Substitutions in a minibinder against a Streptomycetaceae RICIN domain-containing protein

The target is a RICIN domain-containing protein from Streptomycetaceae, and the sequence used may represent one domain of it. Its site consists mostly of loops that mix polar and hydrophobic side chains. All structures and binding outcomes described here are computational predictions, not measurements.

Target sequence: MKRTSAIRFLAVAAATAALGFAGANPAAANGAVDWTNKMTGTCLDVNSKDYATMGPCTGDKNWYDVMQNDTNWIEFENGSDGRRCLDSNARGSVYVGPCDAPEKNNRYQRWSEEKWKGGWVLKNVATGRCLAIDKADVRTLPCNANNPWQFWE

Starting binder, 91 residues: MEEIKEKYKELPGLNKEEMKELVIDILSLIYERRESKPYSEESVSKITDKIFDIADALNKKNYTEEDRKKILELFLEIFELFDKAEEELNQ

A model of the two together, with the target as the first chain:
Amino acid sequence: MKRTSAIRFLAVAAATAALGFAGANPAAANGAVDWTNKMTGTCLDVNSKDYATMGPCTGDKNWYDVMQNDTNWIEFENGSDGRRCLDSNARGSVYVGPCDAPEKNNRYQRWSEEKWKGGWVLKNVATGRCLAIDKADVRTLPCNANNPWQFWE
Amino acid sequence: MEEIKEKYKELPGLNKEEMKELVIDILSLIYERRESKPYSEESVSKITDKIFDIADALNKKNYTEEDRKKILELFLEIFELFDKAEEELNQ
Repeated sequence: MKRTSAIRFLAVAAATAALGFAGANPAAANGAVDWTNKMTGTCLDVNSKDYATMGPCTGDKNWYDVMQNDTNWIEFENGSDGRRCLDSNARGSVYVGPCDAPEKNNRYQRWSEEKWKGGWVLKNVATGRCLAIDKADVRTLPCNANNPWQFWE
Repeated sequence: MEEIKEKYKELPGLNKEEMKELVIDILSLIYERRESKPYSEESVSKITDKIFDIADALNKKNYTEEDRKKILELFLEIFELFDKAEEELNQ
């Protein structure tokens, strides 16, 4: 299947610059962000059991987005001082837990941020699955350009 | 489609918060309906584009009555797209 919205956004170049782009398009530079689901207009959050969930967009910026390379990012829980980050597994659960040291190269805690026609997708590097809302739950699913629930901004 | 159209008929009388909640429910049902049959890639893509257009209008920062009217019209276009997609499957 051909991606019609492959690399149209200079975010790849801006993400490599990593400077001065507060408020730039998603994933353009390191910084505090929210991830808003395009279907619901609500923001990616964490519940009291550390599972990913959707909550109101309060402007508090729930995540700190840190580039590891042009296509690999860590989503730290903002306010955790780099101790907790967005994580997943082969079954598609999405949660926050202790961040492994960078040298361990834990690919389950790494996300590629890709611009597709429908918006941004966050693809888990280990599984190749995309972050989505699936029947009110936040999970990863096989990436599908026709699944509107997998797009973020 | 009967359930989807019944819910659609409730939209004009709702305030913004009620409308947002019901629109999202309807879009979920539309997505499930679209997935329930092997519609052509063209039809799936057109329906998907309308879903995005509805979500964009629904989630605008400065939501207006014009956005509300646009949402209602976009649903009608989706219903028409399903009719055409169904005709394709019957050929």

In the starting model, binder helices 2 and 3 lie against target residues Lys38 to Thr40, Lys117 and Gly118, Asn146 to Trp149, and Phe151. Each candidate is made from the running best, initially this design, and compared with it.

The first candidate carries Ala55Leu in helix 3, and predicted binding is greatly reduced. Ala55 rests against target Met39, whereas the leucine variant cannot be placed reliably on the target. The larger side chain may be hard to accommodate in this version of the interface.

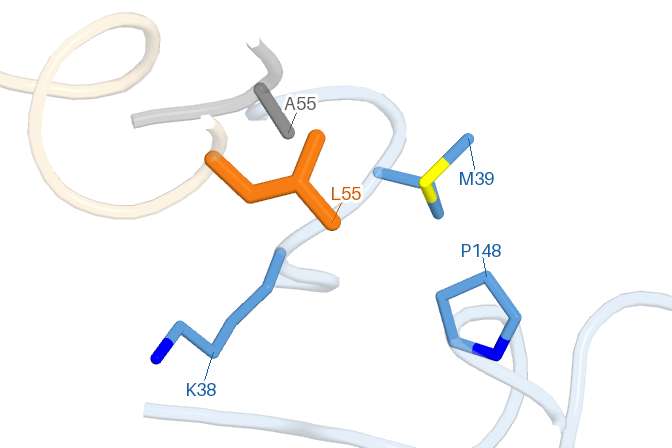
Ala55Leu near target Lys38, Met39 and Pro148, with the old side chain gray, the new one orange and target residues blue. Throughout, dashed lines are the polar contacts of just the one model drawn; the text goes by what most predictions agree on, which may be fewer bonds.

With Thr48Glu, also in helix 3, the binder is predicted to bind far worse. Thr48 touches target Asn146, and the variant yields no dependable complex. A longer, charged side chain may fit poorly against this loop.

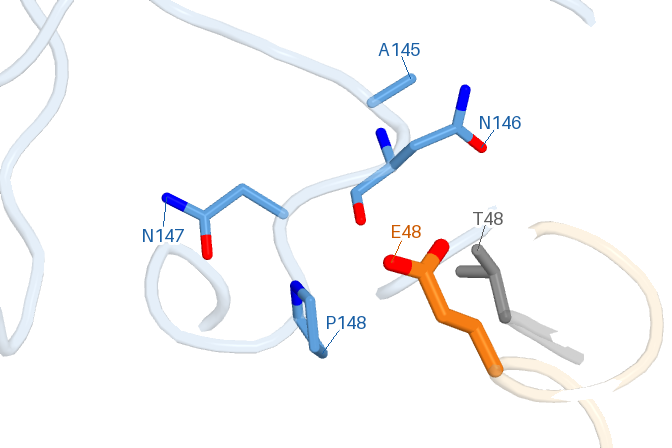
Thr48Glu laid onto the earlier design's pose, with target Ala145 to Pro148.

Glu10Lys, a charge reversal in helix 1, sharply reduces predicted binding. The variant has no reliable binding geometry, yet Glu10 makes no consistent contact with the target, so the contacts do not explain the result.

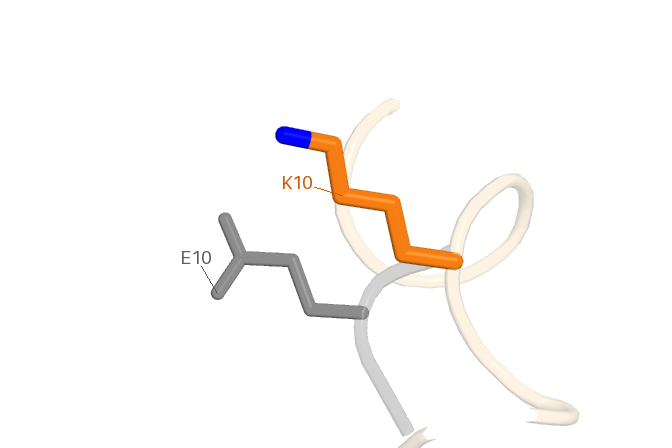
Ile24's neighbouring helix is not the subject here; Glu10Lys is laid onto the earlier design's pose, with no target residue close enough to draw.

The Ile24Thr candidate, altered in helix 2, is predicted to bind worse. Ile24 lies against target Thr40 and Trp149, while threonine keeps no stable contact. The smaller, more polar residue probably covers this partly hydrophobic surface less well.

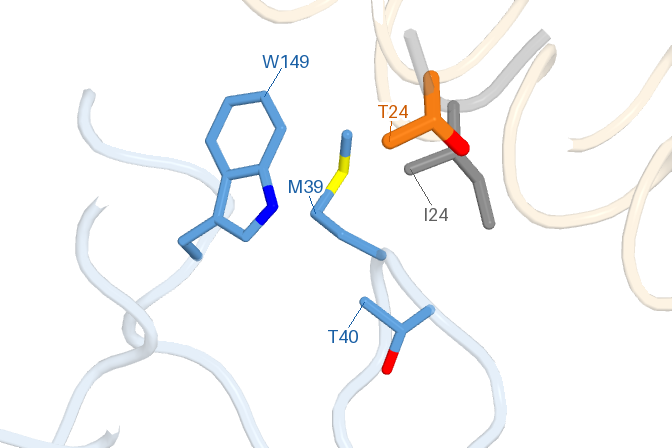
Ile24Thr with target Met39, Thr40 and Trp149.

Predicted binding is reduced by Tyr31Met in helix 2. Both side chains reach target Asn147, Pro148 and Trp149, so a change of partners is not the cause. A rigid aromatic ring may complement proline and tryptophan better than a flexible chain does.

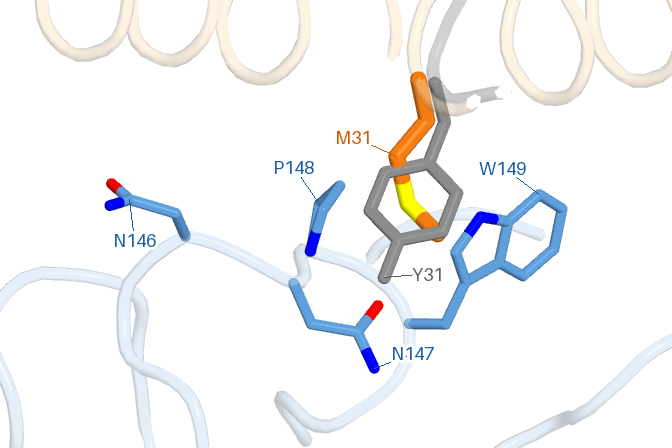
Tyr31Met with target Asn146 to Trp149.

The next candidate combines Ala55Leu with Asn59His in helix 3 and is predicted to bind far worse. In the starting design, Ala55 touches target Met39 and Asn59 hydrogen bonds to the backbone of Lys38 and Met39. The double variant has no trustworthy placement, which resembles the result for Ala55Leu alone.

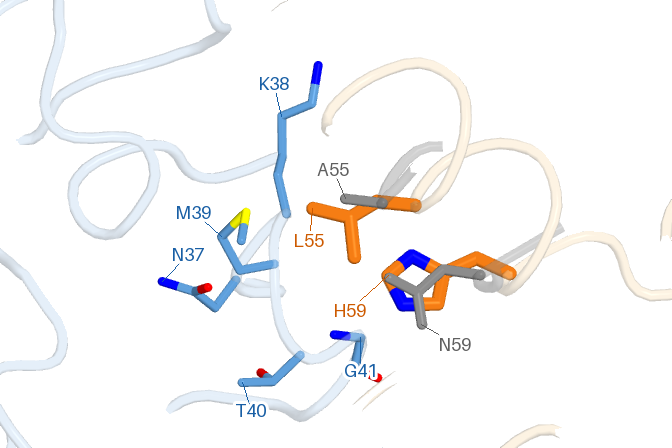
Ala55Leu and Asn59His laid onto the earlier design's pose, with target Asn37 to Gly41.

With Asn59His alone, predicted binding is improved. Histidine hydrogen bonds to the backbone of target Met39 and Gly41, where asparagine used Lys38 and Met39, and it also lies against Thr40 and Gly41. Its ring appears to add surface contact while retaining polar bonding. Binder Asp56 gains a salt bridge with target Lys38, and binder Lys20 loses its bond to the Thr40 backbone. This candidate becomes the running best, and the comparison points to Leu55 as the liability in the preceding pair.

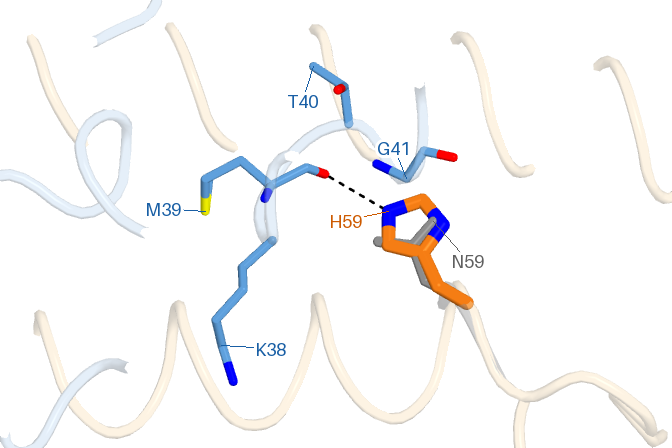
Asn59His with target Lys38 to Gly41.

Arg34Tyr in helix 2 greatly improves predicted binding. Like arginine, tyrosine touches target Asn146 and hydrogen bonds to its backbone. Elsewhere, binder Glu41 gains a hydrogen bond to Asn146, Ile24 gains contact with target Trp149, and Phe52 with target Lys38. The less flexible side chain may seat the helices more favorably. Tyr34 joins His59 in the running best.

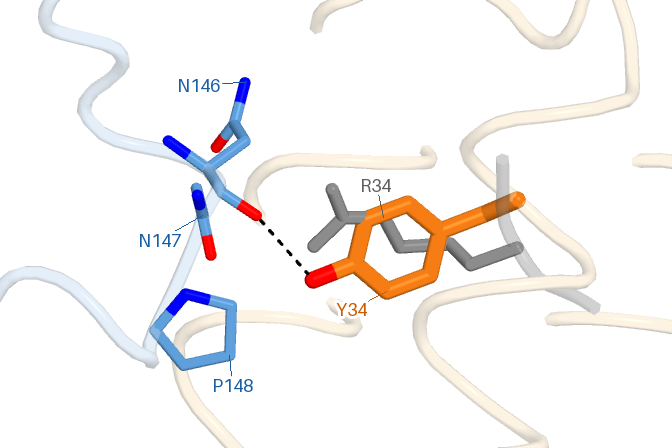
Arg34Tyr with target Asn146, Asn147 and Pro148.

On this background, Tyr31Met is again predicted to bind worse. Methionine keeps target Asn147 and Trp149 but loses Pro148, and binder Phe52 loses its contact with target Lys38. This supports the idea that the loop favors a ring at position 31.

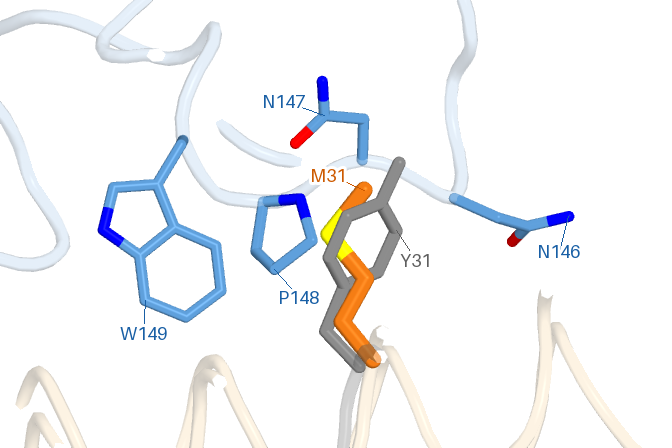
Tyr31Met with target Asn146 to Trp149.

For Met19Phe in helix 2 together with Ala55Leu, predicted binding is improved. Neither residue at position 19 contacts the target consistently. Ala55 by now only grazes target Lys38 and Met39, whereas leucine sits against both. Binder His59 gains a bond to the Lys38 backbone, although Ile51 and His59 lose side-chain packing with Met39, and Ile24 with Trp149. The earlier substitutions may have left room for leucine, or Phe19 may act indirectly, so neither can be credited alone. Both are carried into the running best.

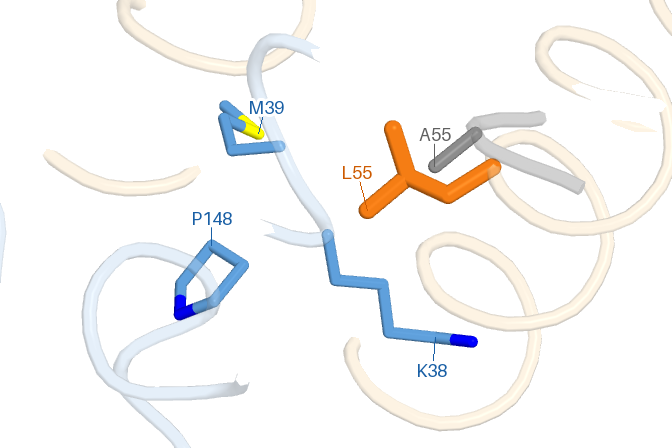
Ala55Leu with target Lys38, Met39 and Pro148.

The Leu55Gly candidate is predicted to bind worse. Glycine scarcely reaches target Lys38 and Met39. Binder Ile51 and His59 regain contact with Met39 and His59 bonds to the Gly41 backbone, but Leu27 loses Met39, and Phe52 and His59 lose their interactions with Lys38. Leucine thus appears useful in this background, though glycine may also destabilize the helix.

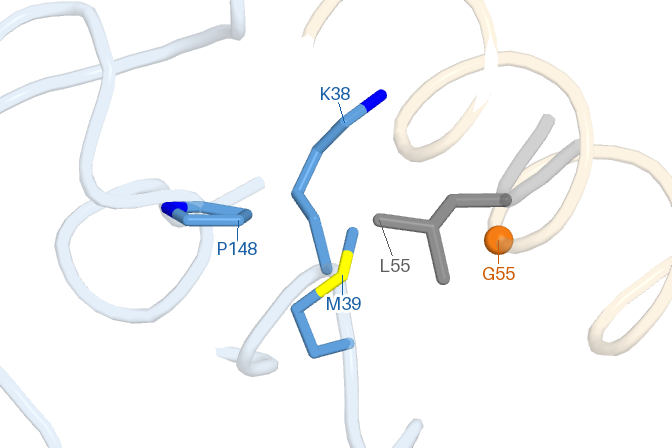
Leu55Gly with target Lys38, Met39 and Pro148.

Tyr31Gly causes a large reduction in predicted binding. It removes the ring that covers target Asn147, Pro148 and Trp149, and no convincing complex is obtained. Lost packing and a more flexible helix could both contribute.

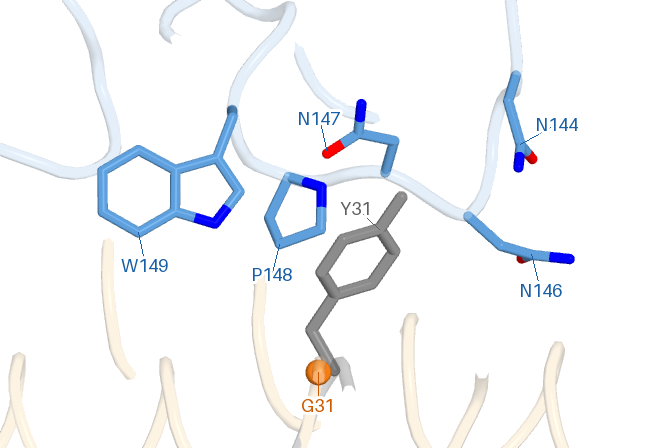
Tyr31Gly with target Asn144 and Asn146 to Trp149.

With Tyr31Phe and the helix 3 substitution Ile51Leu, predicted binding is essentially unchanged. Phenylalanine keeps the tyrosine's partners and adds target Asn146, while leucine, like isoleucine, touches Pro148. Binder Ser45 gains a hydrogen bond to target Lys117, and Glu41 and Thr48 lose theirs to Asn146. The Tyr31 hydroxyl seems dispensable, at least in this pairing. Neither substitution is kept.

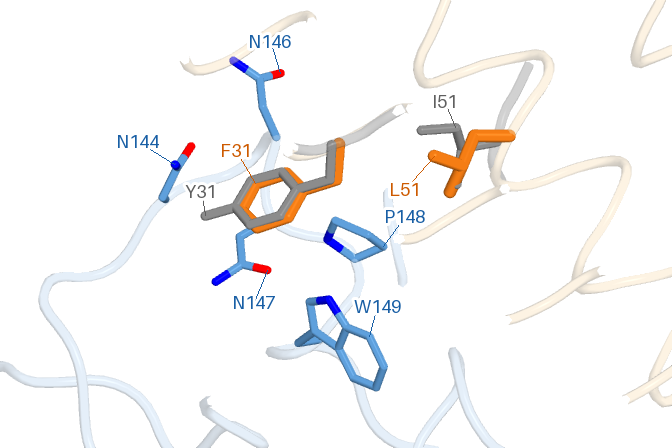
Tyr31Phe and Ile51Leu with target Asn144 and Asn146 to Trp149.

Adding a hydroxyl through Phe52Tyr in helix 3 reduces predicted binding. Tyrosine retains target Gly118, Pro148 and Phe151 and bonds to the Ala145 backbone, but loses Lys38. Binder Glu41 and Thr48 lose their bonds to Asn146, while Asp56 is no longer near the like charge of target Glu153. The new hydrogen bond apparently does not offset the altered packing.

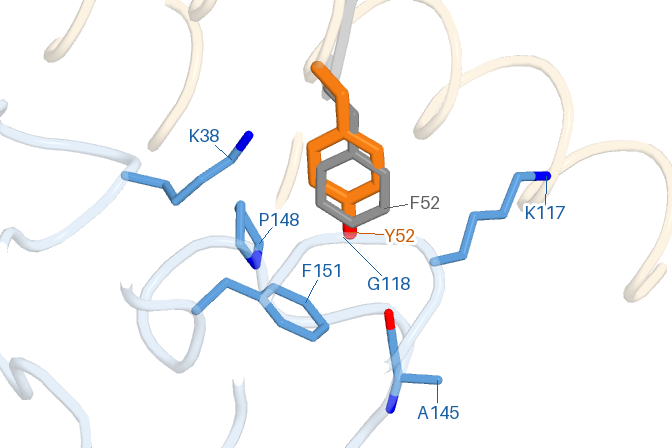
Phe52Tyr with target Lys38, Lys117, Gly118, Ala145, Pro148 and Phe151.

The candidate carrying Leu55Phe and Asp56Tyr is predicted to bind far worse. It replaces the leucine against target Lys38 and Met39 and the aspartate that pairs with Lys38, and its position on the target is uncertain. Crowding or loss of the salt bridge could be responsible, but the substitutions are not tested separately.

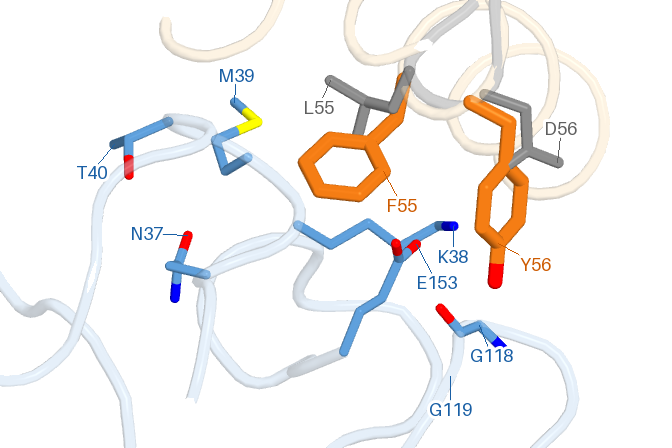
Leu55Phe and Asp56Tyr laid onto the earlier design's pose, with target Asn37 to Thr40, Gly118, Gly119 and Glu153.

The best design overall carries Met19Phe, Arg34Tyr, Ala55Leu and Asn59His. It is predicted to bind far better than the starting design, and its interface is modelled with confidence.

Final sequence: MEEIKEKYKELPGLNKEEFKELVIDILSLIYERYESKPYSEESVSKITDKIFDILDALHKKNYTEEDRKKILELFLEIFELFDKAEEELNQ

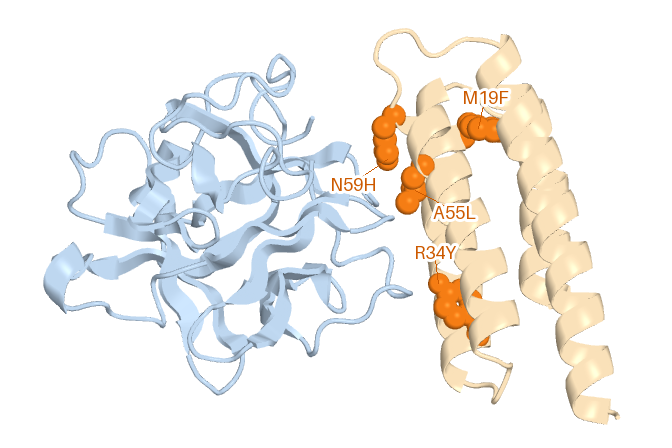
The final complex, with the target pale blue, the binder pale orange and side chains that differ from the start as orange spheres.

Against the target's Asn146 to Trp149 loop, the predictions favor an aromatic ring at binder position 31, tyrosine at 34, and threonine over glutamate at 48. Phenylalanine is preferred to tyrosine at 52, where it meets target Lys38, Gly118, Pro148 and Phe151. Along target Lys38 to Gly41, they favor hydrophobic isoleucine at 24 and histidine at 59 for backbone hydrogen bonding. Leucine at 55 is favored only in the background containing Phe19, Tyr34 and His59. The best model also retains salt bridges from binder Asp49 and Asp56 to target Lys117 and Lys38, respectively, though neither is tested alone. The predictions disfavor methionine or glycine at 31, threonine at 24, glycine at 55, paired aromatics at 55 and 56, and lysine at 10, even though that position lies outside the interface.